The target is a DUF6894 domain-containing protein from Bradyrhizobium.

Target sequence: MNRYFFDIQSGRDFFADEEGLPLPNLKAAEVKAMQTLTGIAKESVFQSKRPDLAVEVRSSTEQLFCVSIVHRNSSTTH

Starting antibody Fv, numbered sequentially along each chain: VH: QVQLVQSGAEVKKPGSSVKVSCKASGYTFGNRSISWVRQAPGQGLEYLGIIYIRLGTTNYNEKFKGRVTITADKSTSTAYMELSSLRSEDTAVYYCARGLQSSSDSEKSGDVWGQGTMVTVSS VL: DVVMTQSPLSLPVTLGQPASISCRSSQSLLDDDGNSLLYWFQQRPGQSPRRLIYENSNRDSGVPDRFSGSGSGTDFTLKISRVEAEDVGVYYCMQAMTEVGTFGQGTKLEIK

Structure prediction before any mutation:
């Protein structure tokens, strides 16, 4: 059991998590990050918005991982 | 100024339900969790549950799982706690609170408590 | 599952004297990052509770430095170096290691 912190980037808006969520392990944190990301993405579509989204997951001591959605047109190149 | 203002006192019969509201002001409502804690007359504090509004996660004390429902309405900056199948032992002051488990002491992340809502369950 | 046990349950203290409140957890409150997830709250008569100490030893803003928290693992102590009249009330420890926290039974501090 540890606390994981979920910072959210939505377009230009950034929301730092100062509380954290107690979860049993990193896999649970990864699942929560994906649920949060997809929930925000769904809400944005209902508002006719397509911001780039990221959920940055930290412990109290280190950055752990990030999950993101980036919107691209089919003509976009590297 | 951060505030949590709760709905007024209620008198309920056994077997009914109660829904207590908690209106937040002075901060961005979705950025902080809301906890619900109760205190029976002359007794200690008992944690009911917590809602992480931005994350969409709600955790309940197992003692109350199945009877307690915690929700939030972002458009009105209001959290709710509903307790069903009321018993006389549910007579208590019910508090909402923000930031109980925070790892920070800043005013925006420090604890804030509602004034409490007395719920009396009697026949 | 986590049981929090406070002692004493009643604590009469003479003004200006130190006070010490013990809190014991049935499980370790040390997380994987080395933080002790133990919190202290004060409830003055007729008021809502207020947090004093977060994560074992950190004082909240506006809490006098006569309050201090210490301990580790399962054993924790709140100390008041010089008790003042405004310190009357009930003190609660709380663990935040699990999905929903758990309070101790409370310690009623009274001036003798």
């Amino acid at each position: 059991m540890n606390r994981y912190f979920f910072d959210i980037q939505s377009g230009r808006d950034f929301f730092a998590d100062e509380e954290g969520l107690p979860l049993p392990n990193l896999k649970a944190a990864e699942v929560k990050a994906m649920q949060t990301l997809t929930g925000i993405a769904k809400e944005s579509v209902f508002q006719s918005k397509r911001p780039d989204l990221a959920v940055e997951v930290r412990s109290s001591t280190e950055q752990l991982f990030c999950v993101s959605i980036v919107h691209r047109n089919s003509s976009t190149t590297h | 100024q951060v505030q949590l203002v709760q709905s007024g006192a209620e008198v309920k019969k056994p077997g009914s339900s109660v829904k207590v509201s908690c209106k937040a002001s002075g901060y961005t409502f979705g950025n902080r969790s809301i906890s619900w804690v109760r205190q029976a007359p002359g007794q200690g504090l008992e944690y009911l549950g917590i809602i992480y509004i931005r994350l969409g996660t709600t955790n309940y004390n197992e003692k109350f799982k199945g009877r307690v429902t915690i929700t939030a309405d972002k458009s009105t900056s209001t959290a709710y706690m509903e307790l069903s199948s009321l018993r006389s032992e549910d007579t208590a002051v019910y508090y909402c609170a923000r930031g109980l488990q925070s790892s920070s002491d800043s005013e925006k992340s420090g604890d804030v408590w509602g004034q409490g809502t007395m719920v009396t369950v009697s026949s | 599952d986590v049981v929090m046990t406070q002692s004493p349950l009643s604590l009469p203290v003479t003004l200006g004297q130190p006070a010490s409140i013990s809190c014991r957890s049935s499980q370790s409150l040390l997380d994987d990052d080395g933080n002790s997830l133990l919190y202290w709250f004060q409830q003055r008569p007729g008021q809502s509770p207020r947090r004093l100490i977060y994560e074992n030893s950190n004082r909240d803003s506006g809490v006098p430095d006569r309050f201090s928290g210490s301990g580790s693992g399962t054993d924790f102590t709140l100390k008041i170096s010089r008790v003042e009249a405004e310190d009357v009330g009930v003190y609660y420890c709380m663990q935040a290691m699990t999905e929903v926290g758990t309070f101790g039974q409370g310690t009623k501090l009274e001036i003798k």

All structures and binding effects are computed rather than measured, and may be mistaken.

The first trial makes the change heavy Gly56→Arg, which is predicted to enhance affinity. In the starting design, this CDR-H2 glycine has no lasting contact with the target. Arginine reaches a target helix, where it lies against Glu43 and forms a salt bridge with it. The benefit plausibly comes from putting a side chain at a previously unused position, and this variant becomes the parent sequence.

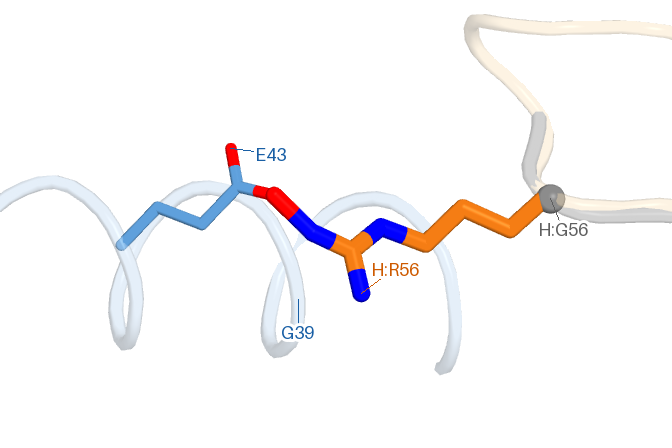
Heavy Gly56→Arg with target Gly39 and Glu43, showing the old residue in gray, the new side chain in orange and target residues in blue. Here and below, any dashes link polar atoms that lie close in one sampled model; a bond that most other predictions lack is treated as absent in the text.

Benchmarked against the parent sequence, heavy Tyr52→Gly ranks far lower for predicted binding. The CDR-H2 tyrosine rests on target Leu21, whereas glycine makes no stable contact. Heavy Thr57 also loses its hydrogen bond to target Lys32, and light Leu37 its packing against target Arg3. New contacts with target Phe5 and Met1 do not compensate. Removing the ring probably leaves a hydrophobic surface uncovered and unsettles the wider interface, and Tyr52 is retained.

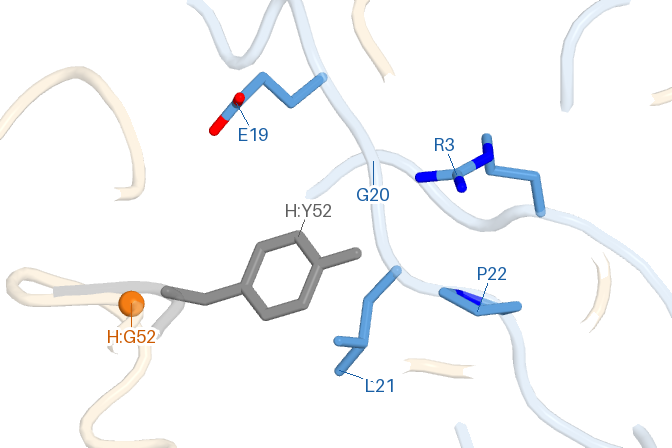
Heavy Tyr52→Gly with target Arg3, Glu19, Gly20, Leu21 and Pro22.

Heavy Ser102→Thr appears inconsequential for modelled binding. The CDR-H3 serine only grazes target Glu18, while threonine, with its extra methyl group, settles against target Glu19. Both are small, uncharged hydroxyl residues, which may explain why they serve equally beside these acids. The parent sequence is unchanged.

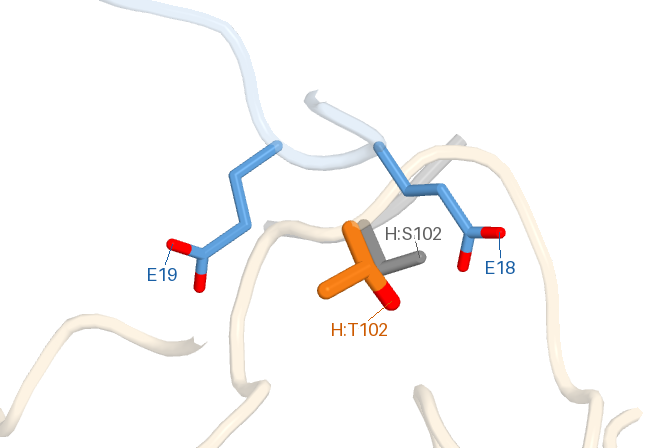
Heavy Ser102→Thr with target Glu18 and Glu19.

Calculations indicate that heavy Ser109→Asn is neutral toward complex formation. The serine, also in CDR-H3, hydrogen-bonds to target Glu18, and asparagine keeps no steady hold on the target. Elsewhere, heavy Asn31 comes to rest against target Phe15. Either the lost bond contributes little or the new packing offsets it, and the change is not adopted.

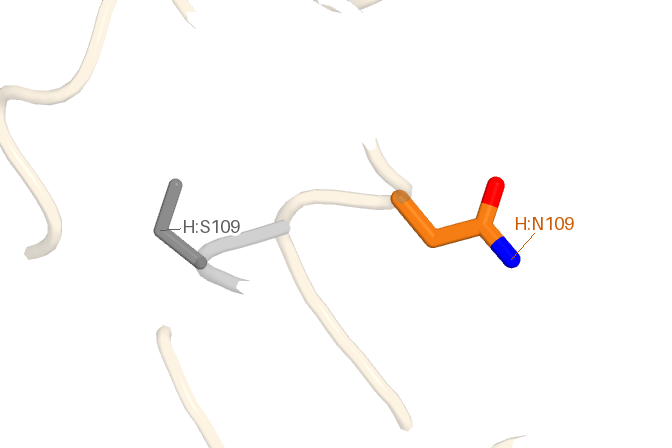
Heavy Ser109→Asn, with the old binder laid onto the new pose and no target residue near enough to be drawn.

Light Thr98→Ile is predicted to be affinity-neutral. Threonine at this CDR-L3 position brushes target Pro22, but isoleucine finds no persistent partner, so its hydrophobic surface seems to go unused. Heavy Thr57 gains contact with target Leu21 without evident benefit, and the parent sequence keeps light Thr98.

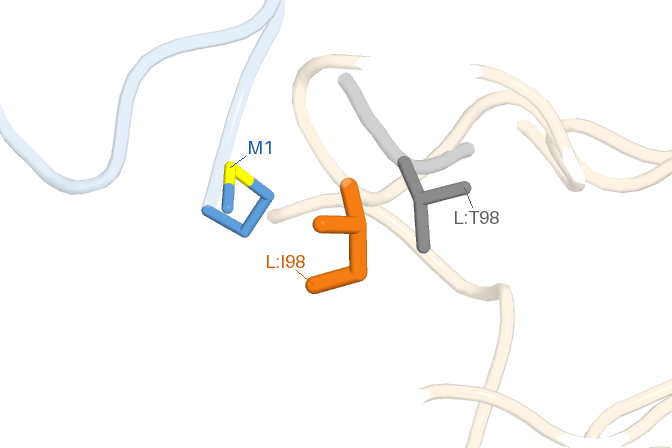
Light Thr98→Ile with target Met1.

Compared with the parent sequence, light Leu37→Tyr ranks higher for predicted binding. Both side chains lie against target Arg3 from CDR-L1, so the local contact alone does not explain the difference. Farther away, heavy Ser103 gains a backbone-to-backbone hydrogen bond with target Glu18 and heavy Thr57 meets target Leu21, while light Asp33 loses its hydrogen bond to target Asn2. Tyrosine may be a better neighbour for a charged arginine than the nonpolar leucine, or it may act through these distant adjustments. The change joins heavy Arg56 in the parent sequence.

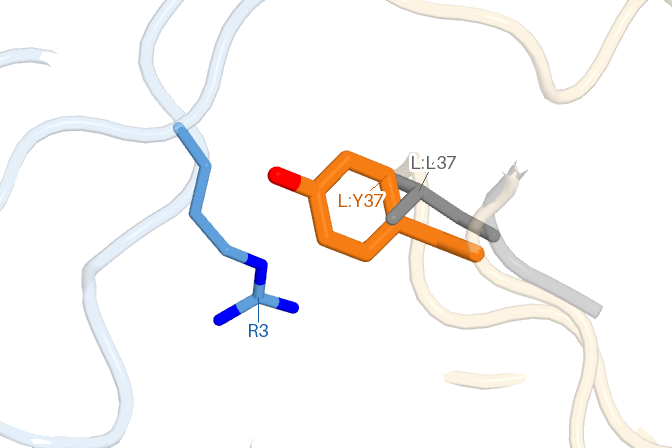
Light Leu37→Tyr with target Arg3.

Heavy Leu100→Arg appears to make little difference to computed binding. The CDR-H3 leucine has no regular target contact. Arginine forms a hydrogen bond to target Glu19 through its backbone, but places a positive charge near target Arg3. Heavy Asp105 likewise approaches the like-charged target Glu18, and light Asp31 gains packing against target Asn2. The salt bridges from heavy Arg32 to target Glu18 and from heavy Lys74 to target Glu43 disappear, as does the hydrogen bond from heavy Gln101 to target Arg3. The contacts do not readily explain why these losses cost so little, and the change is set aside.

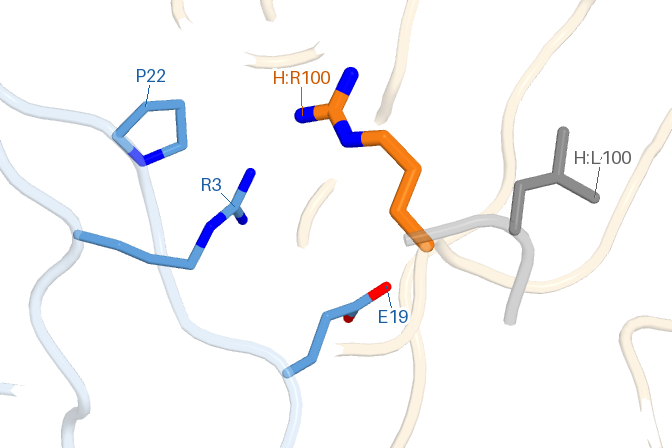
Heavy Leu100→Arg with target Arg3, Glu19 and Pro22.

Calculations indicate that heavy Ser102→Asp disfavors complex formation. Serine makes only glancing contact with target Glu18 and Glu19, whereas aspartate puts a carboxylate close to that of Glu18. Because the uncharged threonine is tolerated here, repulsion is a likelier cause than added size. Ser102 stays.

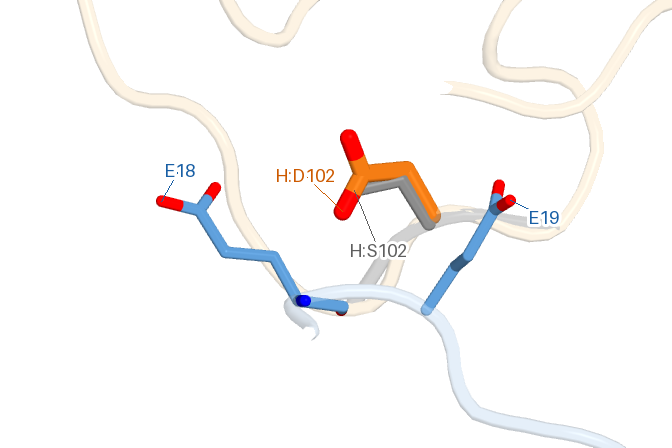
Heavy Ser102→Asp with target Glu18 and Glu19.

The prediction for light Asp31→Asn is essentially unchanged affinity. The CDR-L1 aspartate lightly touches target Asn2, and asparagine, whose amide can act as a donor, hydrogen-bonds to the backbone of target Arg3. Nearby, light Asp33 gives up hydrogen bonds to target Ser59, Thr61 and the backbone of Ser60. The gain and losses may cancel, and the change is not carried forward.

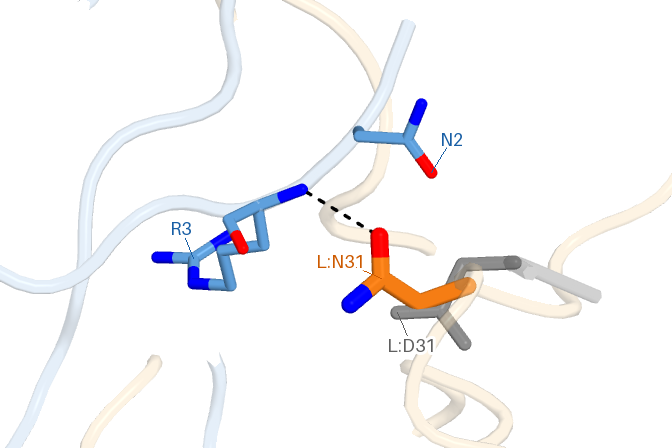
Light Asp31→Asn with target Asn2 and Arg3.

Set against the parent sequence, light Tyr37→Asn ranks about equally for predicted binding. A hydrogen bond to target Arg3 replaces the ring's packing on that residue. Light Asp32 gains a backbone hydrogen bond with target Met1, light Asp33 trades its bond to target Thr61 for one to Asn2, and heavy Thr57 leaves target Leu21. Since asparagine matches tyrosine and tyrosine outranks leucine, polarity may matter more here than an aromatic ring. Tyr37 remains in the parent sequence.

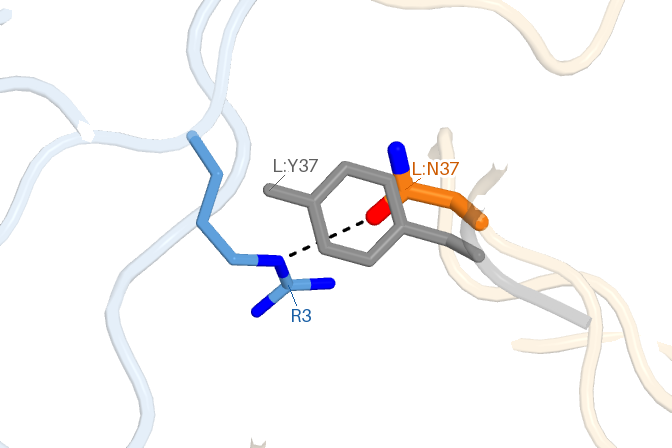
Light Tyr37→Asn with target Arg3.

Heavy Arg56→Trp appears inconsequential for predicted binding. In the parent sequence, arginine lies on target Gly39, hydrogen-bonds to its backbone and pairs with target Glu43. Tryptophan gives up the polar bonds and spreads its ring across Thr36, Gly39, Ile40 and Glu43 of the same helix. This suggests that the position rewards a side chain large enough to reach the helix, whether it pairs charges or covers surface. Arg56 is kept.

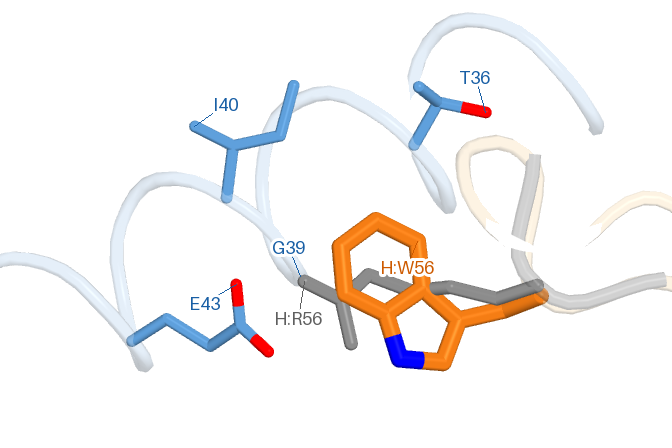
Heavy Arg56→Trp with target Thr36, Gly39, Ile40 and Glu43.

By calculation, light Ala96→Leu neither favors nor disfavors complex formation. This CDR-L3 residue hydrogen-bonds to target Arg3 through its own backbone, which either amino acid can do. The larger side chain adds no contact, consistent with the outcome, and alanine is retained.

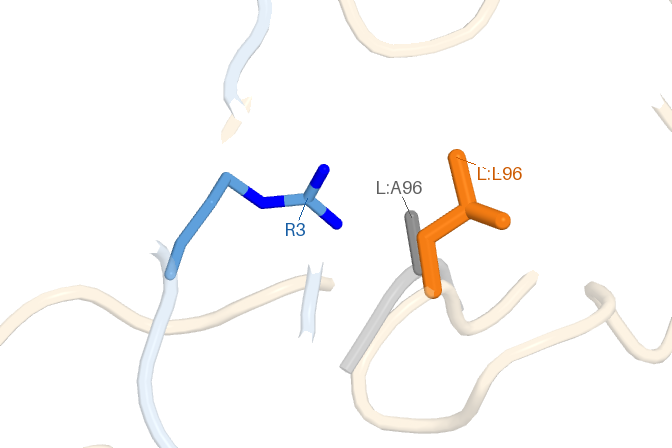
Light Ala96→Leu with target Arg3.

Heavy Ser33→Asp is predicted to reduce affinity. The CDR-H1 serine holds target Glu19 with hydrogen bonds from both backbone and side chain. Aspartate still touches Glu19 but loses those bonds and sets one negative charge against another. Heavy Arg32 shifts its salt bridge from target Glu18 to Glu19, and CDR-H2 gains contacts with target Phe6 and Ile40 while losing others with Phe15 and Leu21. Replacing a hydrogen-bond donor with a repelling acid is the likely cause, and the change is dropped.

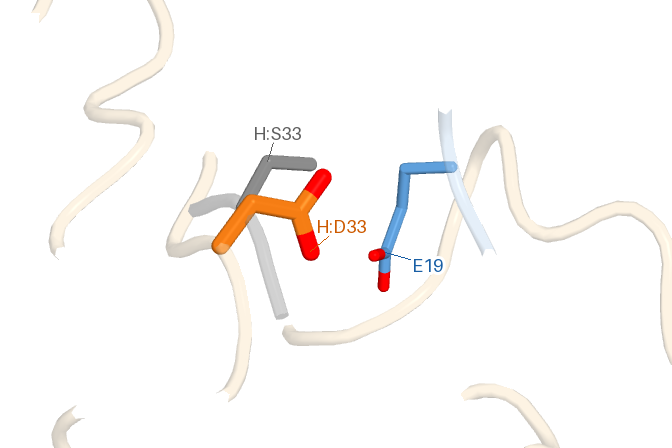
Heavy Ser33→Asp with target Glu19.

Relative to the parent sequence, heavy Arg32→Asn ranks lower for computed binding. The CDR-H1 arginine forms a salt bridge with target Glu18 and lies along Glu19. The shorter, neutral asparagine scarcely reaches Glu19, and heavy Thr57 also slips off target Leu21. Both length and positive charge probably help against this acidic loop, and Arg32 stays.

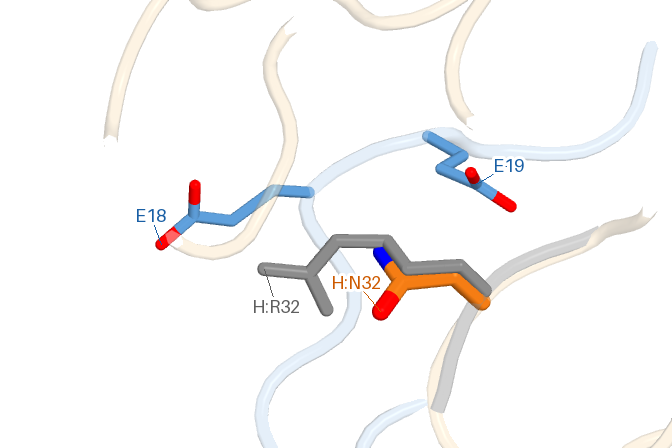
Heavy Arg32→Asn with target Glu18 and Glu19.

Light Asp33→Thr appears to leave modelled binding about the same. The aspartate hydrogen-bonds along the target loop formed by Ser59, Ser60 and Thr61. Threonine preserves only a hydrogen bond to Ser60 and the packing against Thr61. The fuller network seems to add little, perhaps because water can satisfy these polar groups about as well. The change is not adopted.

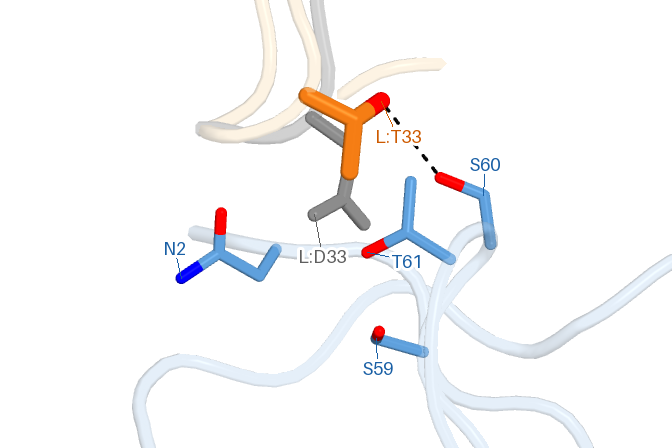
Light Asp33→Thr with target Asn2, Ser59, Ser60 and Thr61.

The best design overall carries heavy Gly56→Arg and light Leu37→Tyr. It ranks far above the starting design for predicted binding, and its interface is modelled with confidence.

Final sequence: VH: QVQLVQSGAEVKKPGSSVKVSCKASGYTFGNRSISWVRQAPGQGLEYLGIIYIRLRTTNYNEKFKGRVTITADKSTSTAYMELSSLRSEDTAVYYCARGLQSSSDSEKSGDVWGQGTMVTVSS VL: DVVMTQSPLSLPVTLGQPASISCRSSQSLLDDDGNSYLYWFQQRPGQSPRRLIYENSNRDSGVPDRFSGSGSGTDFTLKISRVEAEDVGVYYCMQAMTEVGTFGQGTKLEIK

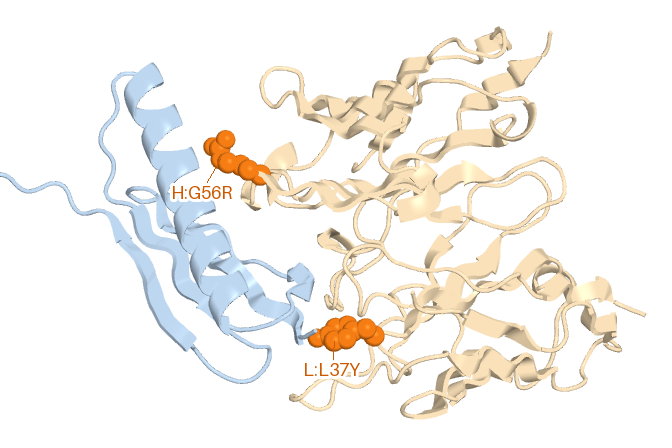
The whole final complex, with the target in pale blue, the binder in pale orange, and heavy Arg56 and light Tyr37 as orange spheres.

The predictions favor a binder that covers the target's hydrophobic strand residues and complements its acidic loop. Heavy Tyr52 supplies a bulky ring against target Leu21, while the untested heavy Arg54 and Leu55 extend the coverage to target Phe6, Ile8 and Phe15. Facing target Glu18 and Glu19, the preferred residues are a long, positive side chain at heavy 32 and a small hydrogen-bond donor at heavy 33. Heavy 56 does best with a large side chain, arginine or tryptophan, that reaches the helix around target Gly39 and Glu43. At light 37, beside target Arg3, the favored side chains carry a polar group, as tyrosine and asparagine do.

The predictions argue against stripping the side chain from heavy 52, replacing heavy Arg32 with a short neutral residue, or placing an acid at heavy 33 or 102 next to the target's glutamates. Heavy 100 and 109 and light 31, 33, 96 and 98 tolerate the changes tried, but these bring no expected gain in affinity.